# Nanobody variants against ribosome hibernation promoting factor

The target is ribosome hibernation promoting factor from the Bacteroidota/Chlorobiota group.

Target sequence: MNVQVTARRFKAHDSLREYAQNEVSKLERYFDNIIGADVILSFEKPRDSVKTAEISLSVYSKKIIAKESSDDFIKSIDLAVAKLERQLNRYKSKKRDKKRSSSKVLV

Starting nanobody, numbered sequentially along the chain: QLQLVESGGGLVQAGGSLRLSCTASGFSRVMGWFRQGPGKEREFVASIRSRVGVTYYADSVKGRFTISRDNAKNTLYLQMNSLKSEDTAVYYCAATDGIIAAEREEYEYWGKGTRVTVSS

Computed backbone of the complex, before any changes:
Amino acid sequence: MNVQVTARRFKAHDSLREYAQNEVSKLERYFDNIIGADVILSFEKPRDSVKTAEISLSVYSKKIIAKESSDDFIKSIDLAVAKLERQLNRYKSKKRDKKRSSSKVLV
Amino acid sequence: QLQLVESGGGLVQAGGSLRLSCTASGFSRVMGWFRQGPGKEREFVASIRSRVGVTYYADSVKGRFTISRDNAKNTLYLQMNSLKSEDTAVYYCAATDGIIAAEREEYEYWGKGTRVTVSS
Repeated sequence: MNVQVTARRFKAHDSLREYAQNEVSKLERYFDNIIGADVILSFEKPRDSVKTAEISLSVYSKKIIAKESSDDFIKSIDLAVAKLERQLNRYKSKKRDKKRSSSKVLV
Repeated sequence: QLQLVESGGGLVQAGGSLRLSCTASGFSRVMGWFRQGPGKEREFVASIRSRVGVTYYADSVKGRFTISRDNAKNTLYLQMNSLKSEDTAVYYCAATDGIIAAEREEYEYWGKGTRVTVSS
């Protein structure tokens, strides 16, 4: 999926942009129905200790949004991703109740 | 090849408390506890996202059990309070670099387990 990272009114370092992309992209490995994501990084004032990550996932015909703030963008991204994982896991668990396990024979 | 070693199991009276530990040989994104009671399948207990401490609990243990992690020691804990006979099980530490989940199939690494027996 495409992950778009936007830093509002500041220039995010390449390592921060890459971190956001990598963490959000992990969700696609485990949830088949994510078609896109937007990450917005912001703070209210320059050098503010409140650093916000807002992550919006496009899942079929709806959006799932998590917005988290902390003293560090990496933490805020991790918190937002964890919240999205919890929401996606509830959805996956309900779908899984209707499926039977298949037998797996490995070499 | 992440190695997980549980400790802290034992015999405890109903209403008592016990703390389990799991030492990991390295970092993993998600850690959790599962348990298997006599004649039952392995079931989810709790999980934690290692970096930021976000937790998820099975309904049967909410309010009684607390999962936590010491990042410096790569050690996972399960504080078990108000123990009941139905908590009797082998408790397994689990880890994955994937997503936080309640399904055992999502966890890549497993310890050998530590036995908890709750007497009435």

All structures and effects on binding are predictions from evaluating modelled interfaces, not measurements.

1. V52A shortens binder Val52, which rests against target Asp78 and Leu79. The design ranks worse than the starting sequence, which remains the baseline. No reliable binding pose emerges, plausibly because alanine is too short to cover the surface that the branched valine reaches.

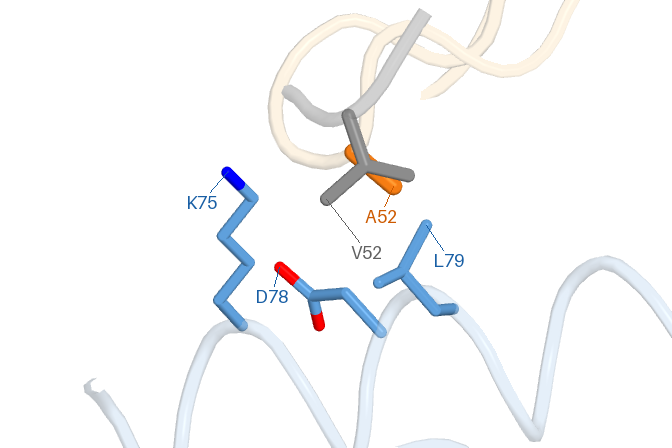
V52A beside target Lys75, Asp78 and Leu79, with the old side chain gray, the new one orange and target residues blue. Here and below, any dashes link polar atoms that lie close in one sampled model; some don't hold up in repeat predictions, and the text doesn't count them.

2. R51G removes the side chain of binder Arg51, which forms a salt bridge with Asp78 on a target helix. This ranks worse and is dropped. The nanobody's placement becomes uncertain. Losing the charge pair is the likely cause, and glycine may also loosen the loop.

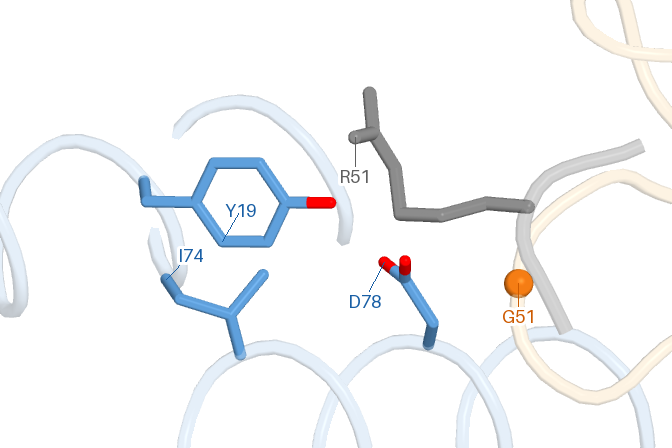
R51G overlaid on the earlier pose, with target Tyr19, Ile74 and Asp78.

3. R49P replaces binder Arg49, which pairs with target Glu23, Asp78 and Glu85 and lies against Ala82. The result ranks worse, so the baseline stands. The new contacts cannot be assigned reliably. Proline offers this acidic cluster no positive charge and may also distort the binder's backbone.

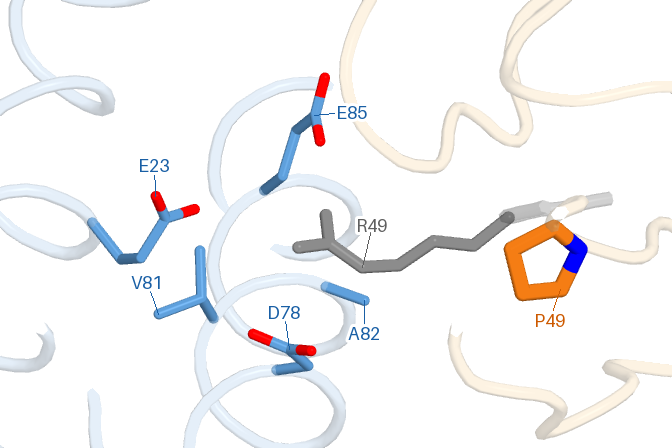
R49P with target Glu23, Asp78, Ala82 and Glu85.

4. A101S adds a hydroxyl to binder Ala101, which only grazes target Asn89. The design ranks better and becomes the baseline. The pose shifts, yet Ser101 makes the same marginal contact. A small polar residue may suit this edge of the interface, but the contacts do not explain the gain.

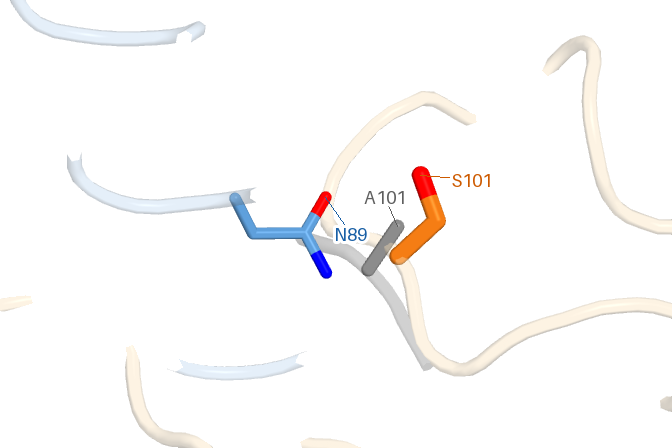
A101S beside target Asn89.

5. R29N/R49S/D97E/I100M alters binder Arg29 and Arg49, which both pair with target Glu23 and Glu85, with Arg49 also reaching Asp78. Binder Asp97 brushes target Lys26, and binder Ile100 makes backbone hydrogen bonds to target Glu85 and Asn89. The combination ranks far worse and is discarded. It has no dependable pose. Stripping positive charge from the acidic cluster is a likely cause, though no mutation is isolated.

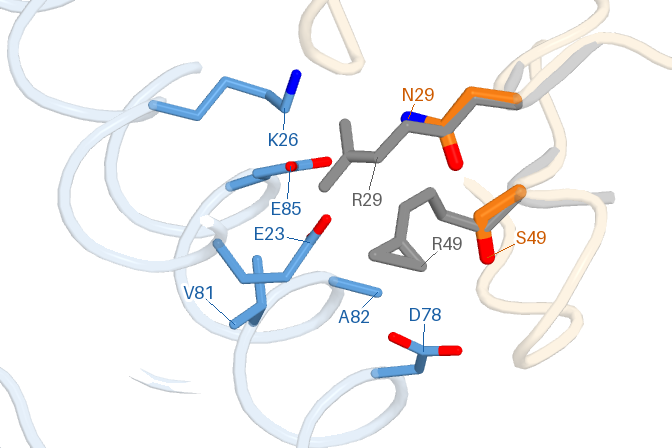
R49S and R29N overlaid on the earlier pose, with target Glu23, Lys26, Asp78 and Glu85.

6. R51V puts a short hydrophobic side chain in place of binder Arg51, the partner of target Asp78. It ranks worse than the baseline, and arginine stays. The complex is poorly defined, as it is with glycine, suggesting that nonpolar bulk cannot stand in for the salt bridge.

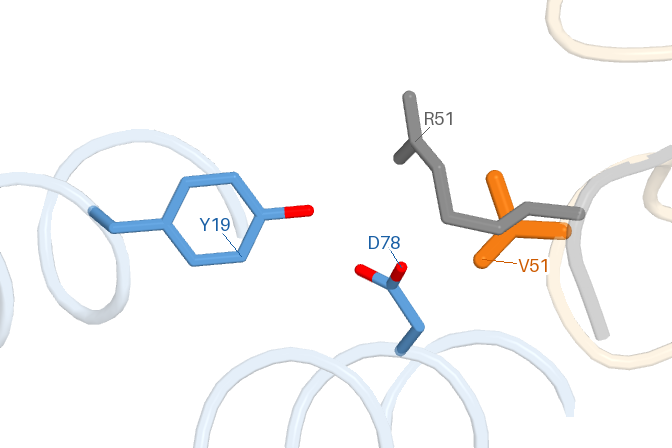
R51V overlaid on the earlier pose, with target Tyr19 and Asp78.

7. V52G deletes the side chain that binder Val52 sets against target Asp78 and Leu79. The design ranks far worse and is set aside. No trustworthy pose results. The penalty is larger than for alanine, which fits a progressive loss of packing, perhaps compounded by glycine's flexibility.

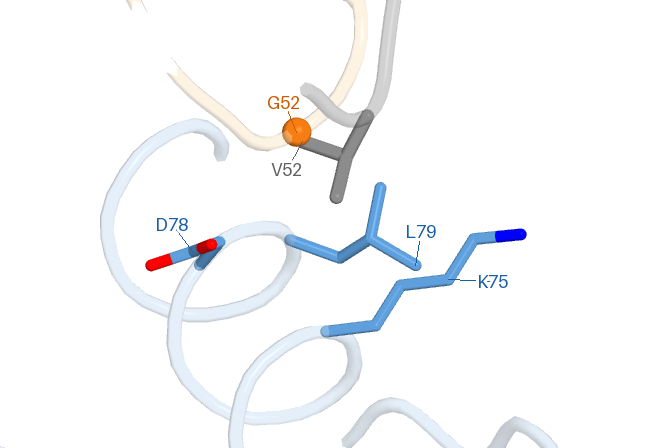
V52G with target Lys75, Asp78 and Leu79.

8. E103R reverses the charge of binder Glu103, which has no consistent contact with the target. The ranking is about the same, and the baseline keeps glutamate. Arg103 finds no steady partner either, which probably explains why its charge matters little in this pose.

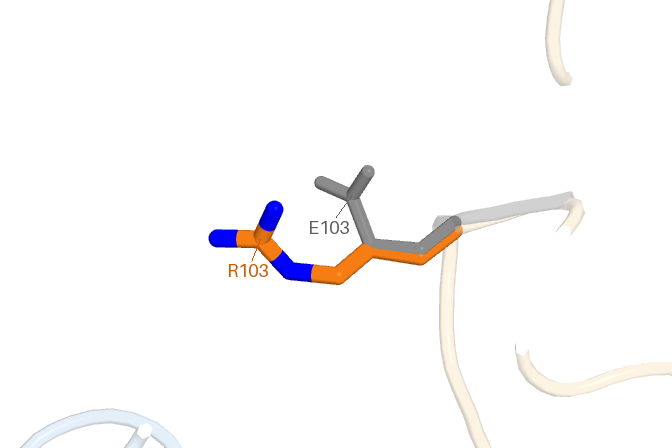
E103R with the old binder overlaid on the new pose and no target residue near enough to draw.

9. G98D adds an acidic side chain at binder Gly98, which lightly touches target Lys26 and Tyr30. This design ranks better and is carried forward. Asp98 forms a salt bridge with target Arg29, a likely source of the gain on this basic stretch of helix. As the pose shifts, binder Arg29, Phe44 and Arg51 gain packing against target Glu23, Leu106 and Ile74, respectively. Binder Arg49 loses its bridge to target Asp78, and binder Ile99 leaves target Phe31 and Glu85.

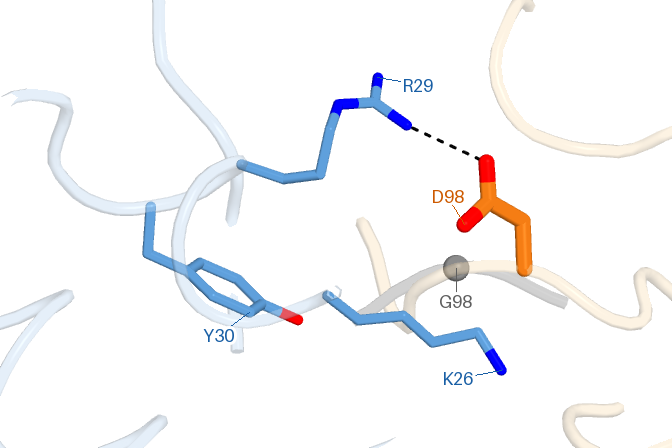
G98D with target Lys26, Arg29 and Tyr30.

10. I100L moves the side-chain branch of binder Ile100, which now makes a backbone hydrogen bond to target Tyr30. The mutation ranks worse and is not kept. In the shifted pose, Leu100 only skims target Tyr30 and Glu85, while binder Phe44 and Ala102 lose contact with target Leu106. Isoleucine branches closer to the backbone and may hold the loop's shape better.

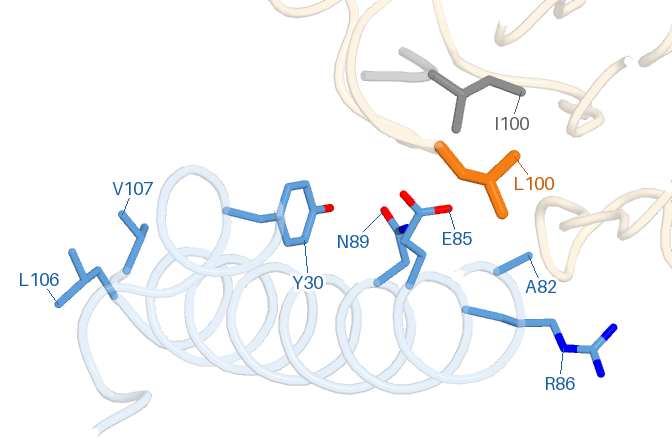
I100L with target Tyr30, Glu85, Asn89 and Leu106.

11. R29N/T55D/Y56D/A102F changes binder Arg29, paired with target Glu23 and Glu85, and binder Thr55, which has a backbone hydrogen bond to target Arg86. Binder Tyr56 lies against target Arg86 and Val107, and binder Ala102 against target Leu106. The design ranks far worse, leaving the baseline unchanged. Its pose is uncertain. Lost charge pairing, lost aromatic packing and crowding by phenylalanine could each contribute.

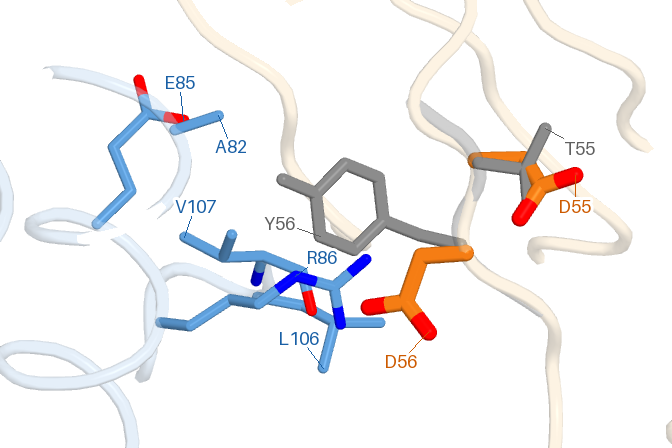
Y56D and T55D overlaid on the earlier pose, with target Glu85, Arg86 and Val107.

12. R49L/V54L/D97E/S101F replaces binder Arg49, which bridges to target Glu23 and Glu85, and binder Val54, which sits against target Ala82. Binder Asp97 and Ser101 just reach target Lys26 and Leu106, respectively. Together the mutations rank far worse, and none is retained. The binder cannot be placed reliably. Leucine facing the acidic cluster is a plausible cause, but the added bulk elsewhere cannot be separated from it.

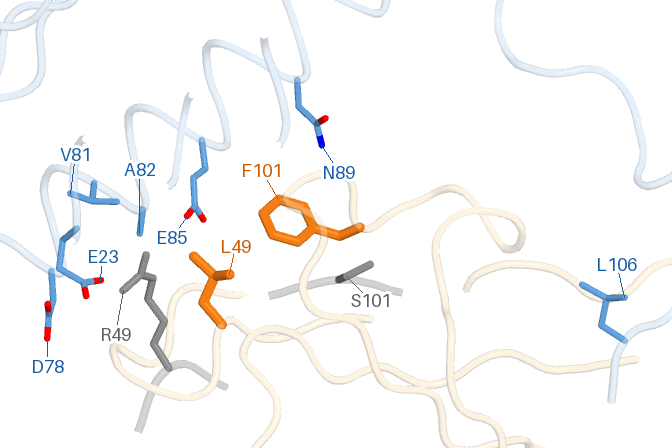
R49L and S101F with target Glu23, Glu85, Asn89 and Leu106.

13. R29Y puts an aromatic ring at binder Arg29, which pairs with target Glu23 and Glu85 while lying near the positive target Lys26. It ranks far worse, so the baseline holds. No convincing pose is found. Any relief of repulsion from Lys26 seems to be outweighed by the lost salt bridges.

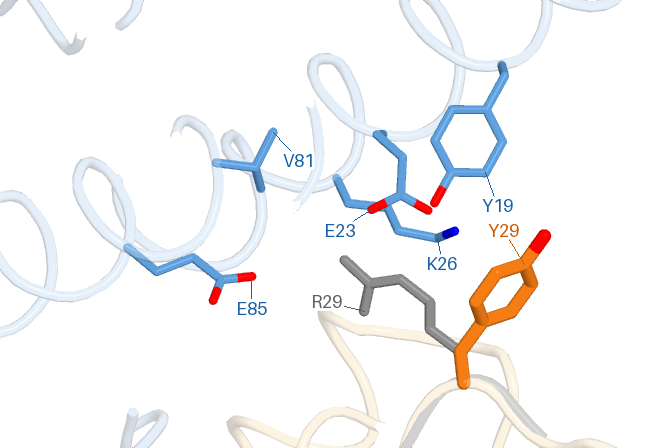
R29Y overlaid on the earlier pose, with target Glu23, Lys26 and Glu85.

14. R49W swaps in tryptophan for binder Arg49, which touches target Ala82 and pairs with Glu23 and Glu85. The variant ranks far worse and is dropped. Its interface is unresolved. Proline, serine, leucine and tryptophan all appear here in designs that rank worse, which points toward a need for charge and reach.

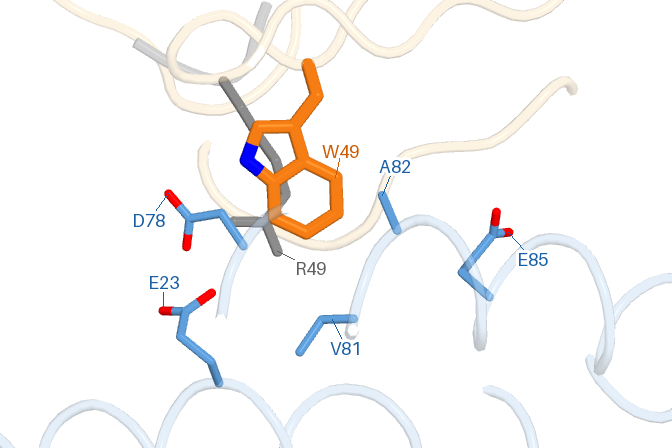
R49W with target Glu23, Asp78, Ala82 and Glu85.

15. R29W places tryptophan where binder Arg29 meets target Glu23 and Glu85. This too ranks far worse, and arginine is retained. There is no dependable pose to inspect. Like tyrosine, tryptophan can donate a hydrogen bond, but a rigid neutral ring is probably a poor match for neighboring carboxylates.

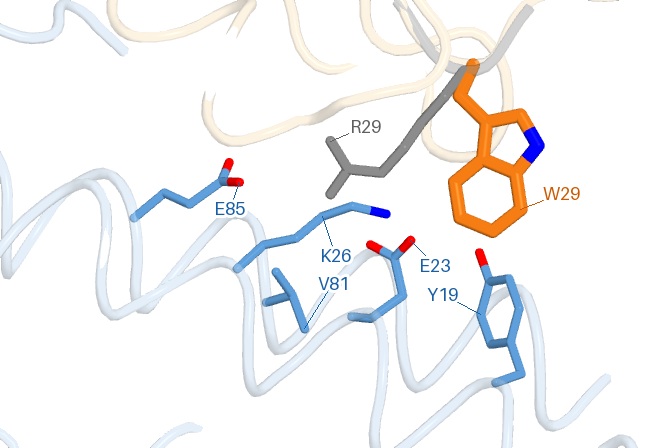
R29W overlaid on the earlier pose, with target Tyr19, Glu23, Lys26 and Glu85.

16. R51W replaces binder Arg51, which now leans on target Ile74 as well as pairing with Asp78. The design ranks far worse and goes no further. Its binding geometry is uncertain. With glycine, valine and tryptophan all unfavorable, the shared problem appears to be the missing positive charge.

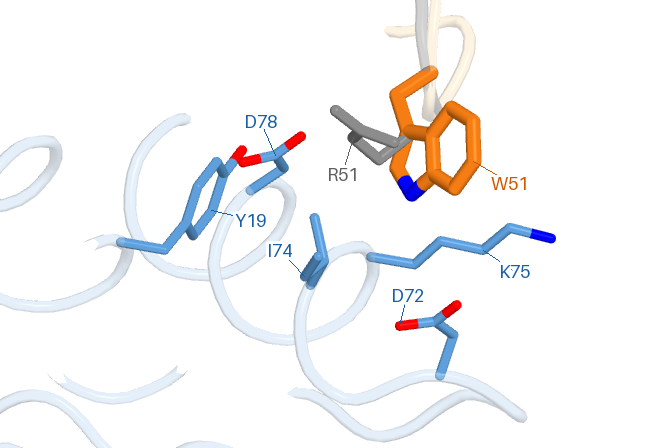
R51W with target Tyr19, Ile74, Lys75 and Asp78.

17. R51K/V52I/D97G/I100P changes binder Arg51, which contacts target Ile74 and Asp78, and binder Val52, which rests on target Lys75, Asp78 and Leu79. Binder Asp97 grazes target Lys26, and binder Ile100 has a backbone hydrogen bond to target Tyr30. The design ranks better, and all four mutations enter the baseline. Lys51 keeps the salt bridge to Asp78, Ile52 sits against that same residue, and Gly97 remains marginal. Pro100 lies against target Glu85 and makes a backbone hydrogen bond to Asn89. In the shifted pose, binder Glu103 pairs with target Arg96 and binder Asp98 adds packing against target Arg29. Binder Arg29 loses its packing on target Glu23 and its close charge approach to Lys26, while binder Phe44 leaves target Leu106. Proline may stiffen the loop in a useful shape, but no single mutation can take the credit.

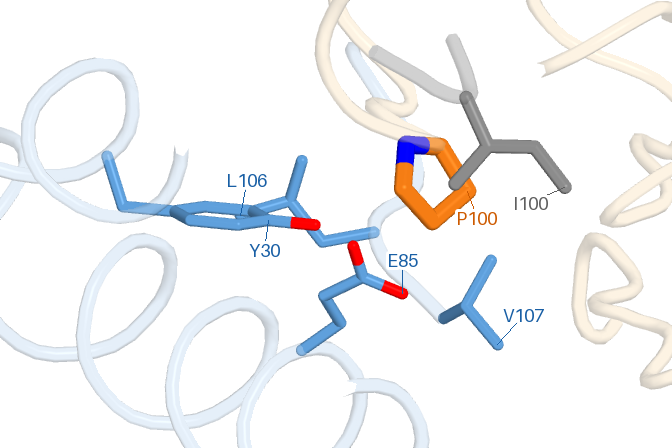
I100P with target Tyr30, Glu85, Leu106 and Val107.

18. P100L replaces the ring of binder Pro100, which contacts target Glu85 and Asn89. It ranks far worse, and proline stays. Leu100 still rests against Glu85 and makes backbone hydrogen bonds to both residues, so local contacts do not explain the drop. The pose moves, however: binder Arg49 loses its bridge to target Glu23, and binder Tyr56 its hydrogen bond to the backbone of target Ala82. Binder Arg29 trades packing against target Lys26 for a close approach of like charges. New packing of binder Ile52 on target Leu79 and binder Tyr56 on target Asn89 apparently does not compensate. Proline probably helps by positioning the rest of the interface.

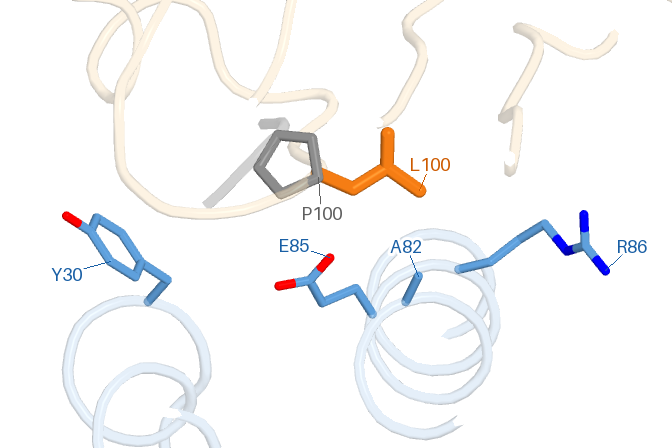
P100L with target Tyr30, Ala82, Glu85 and Arg86.

The best overall is design 17, which carries R51K/V52I/D97G/G98D/I100P/A101S. It ranks far better than the start, and its predicted interface is moderately confident.

Final sequence: QLQLVESGGGLVQAGGSLRLSCTASGFSRVMGWFRQGPGKEREFVASIRSKIGVTYYADSVKGRFTISRDNAKNTLYLQMNSLKSEDTAVYYCAATGDIPSAEREEYEYWGKGTRVTVSS

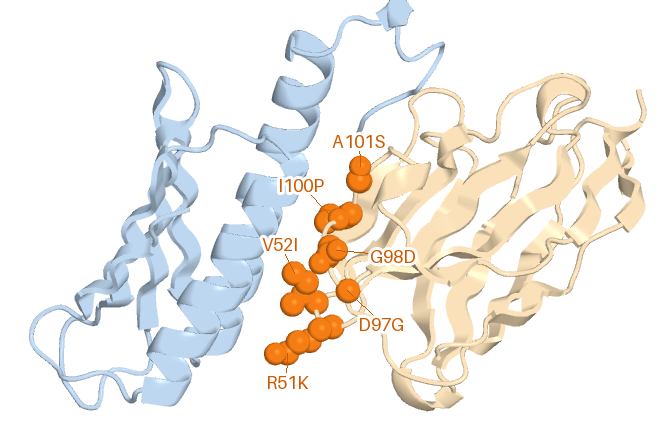
The final complex, with the target pale blue, the binder pale orange and side chains that differ from the start as orange spheres.

The predictions favor a binder that brings long, positive side chains to the target's acidic helical surface. Binder Arg29 and Arg49 meet target Glu23 and Glu85, while lysine or arginine at binder position 51 meets target Asp78. Beside these, valine or isoleucine at binder position 52 supplies packing. Binder Val54, Thr55 and Tyr56 cover the region around target Ala82 and Arg86, though none is tested alone.

Toward the target's basic residues, the predictions favor acidic partners, most clearly binder Asp98 opposite target Arg29. The final model also pairs binder Glu106 with that arginine and binder Glu103 with target Arg96, and sets binder Ile99 against target Lys26, Arg29 and Tyr30. In this binder loop, proline is favored at 100 and serine at 101. The changes to avoid are neutral or aromatic replacements at binder positions 29, 49 and 51, a smaller side chain at 52, and leucine at 100.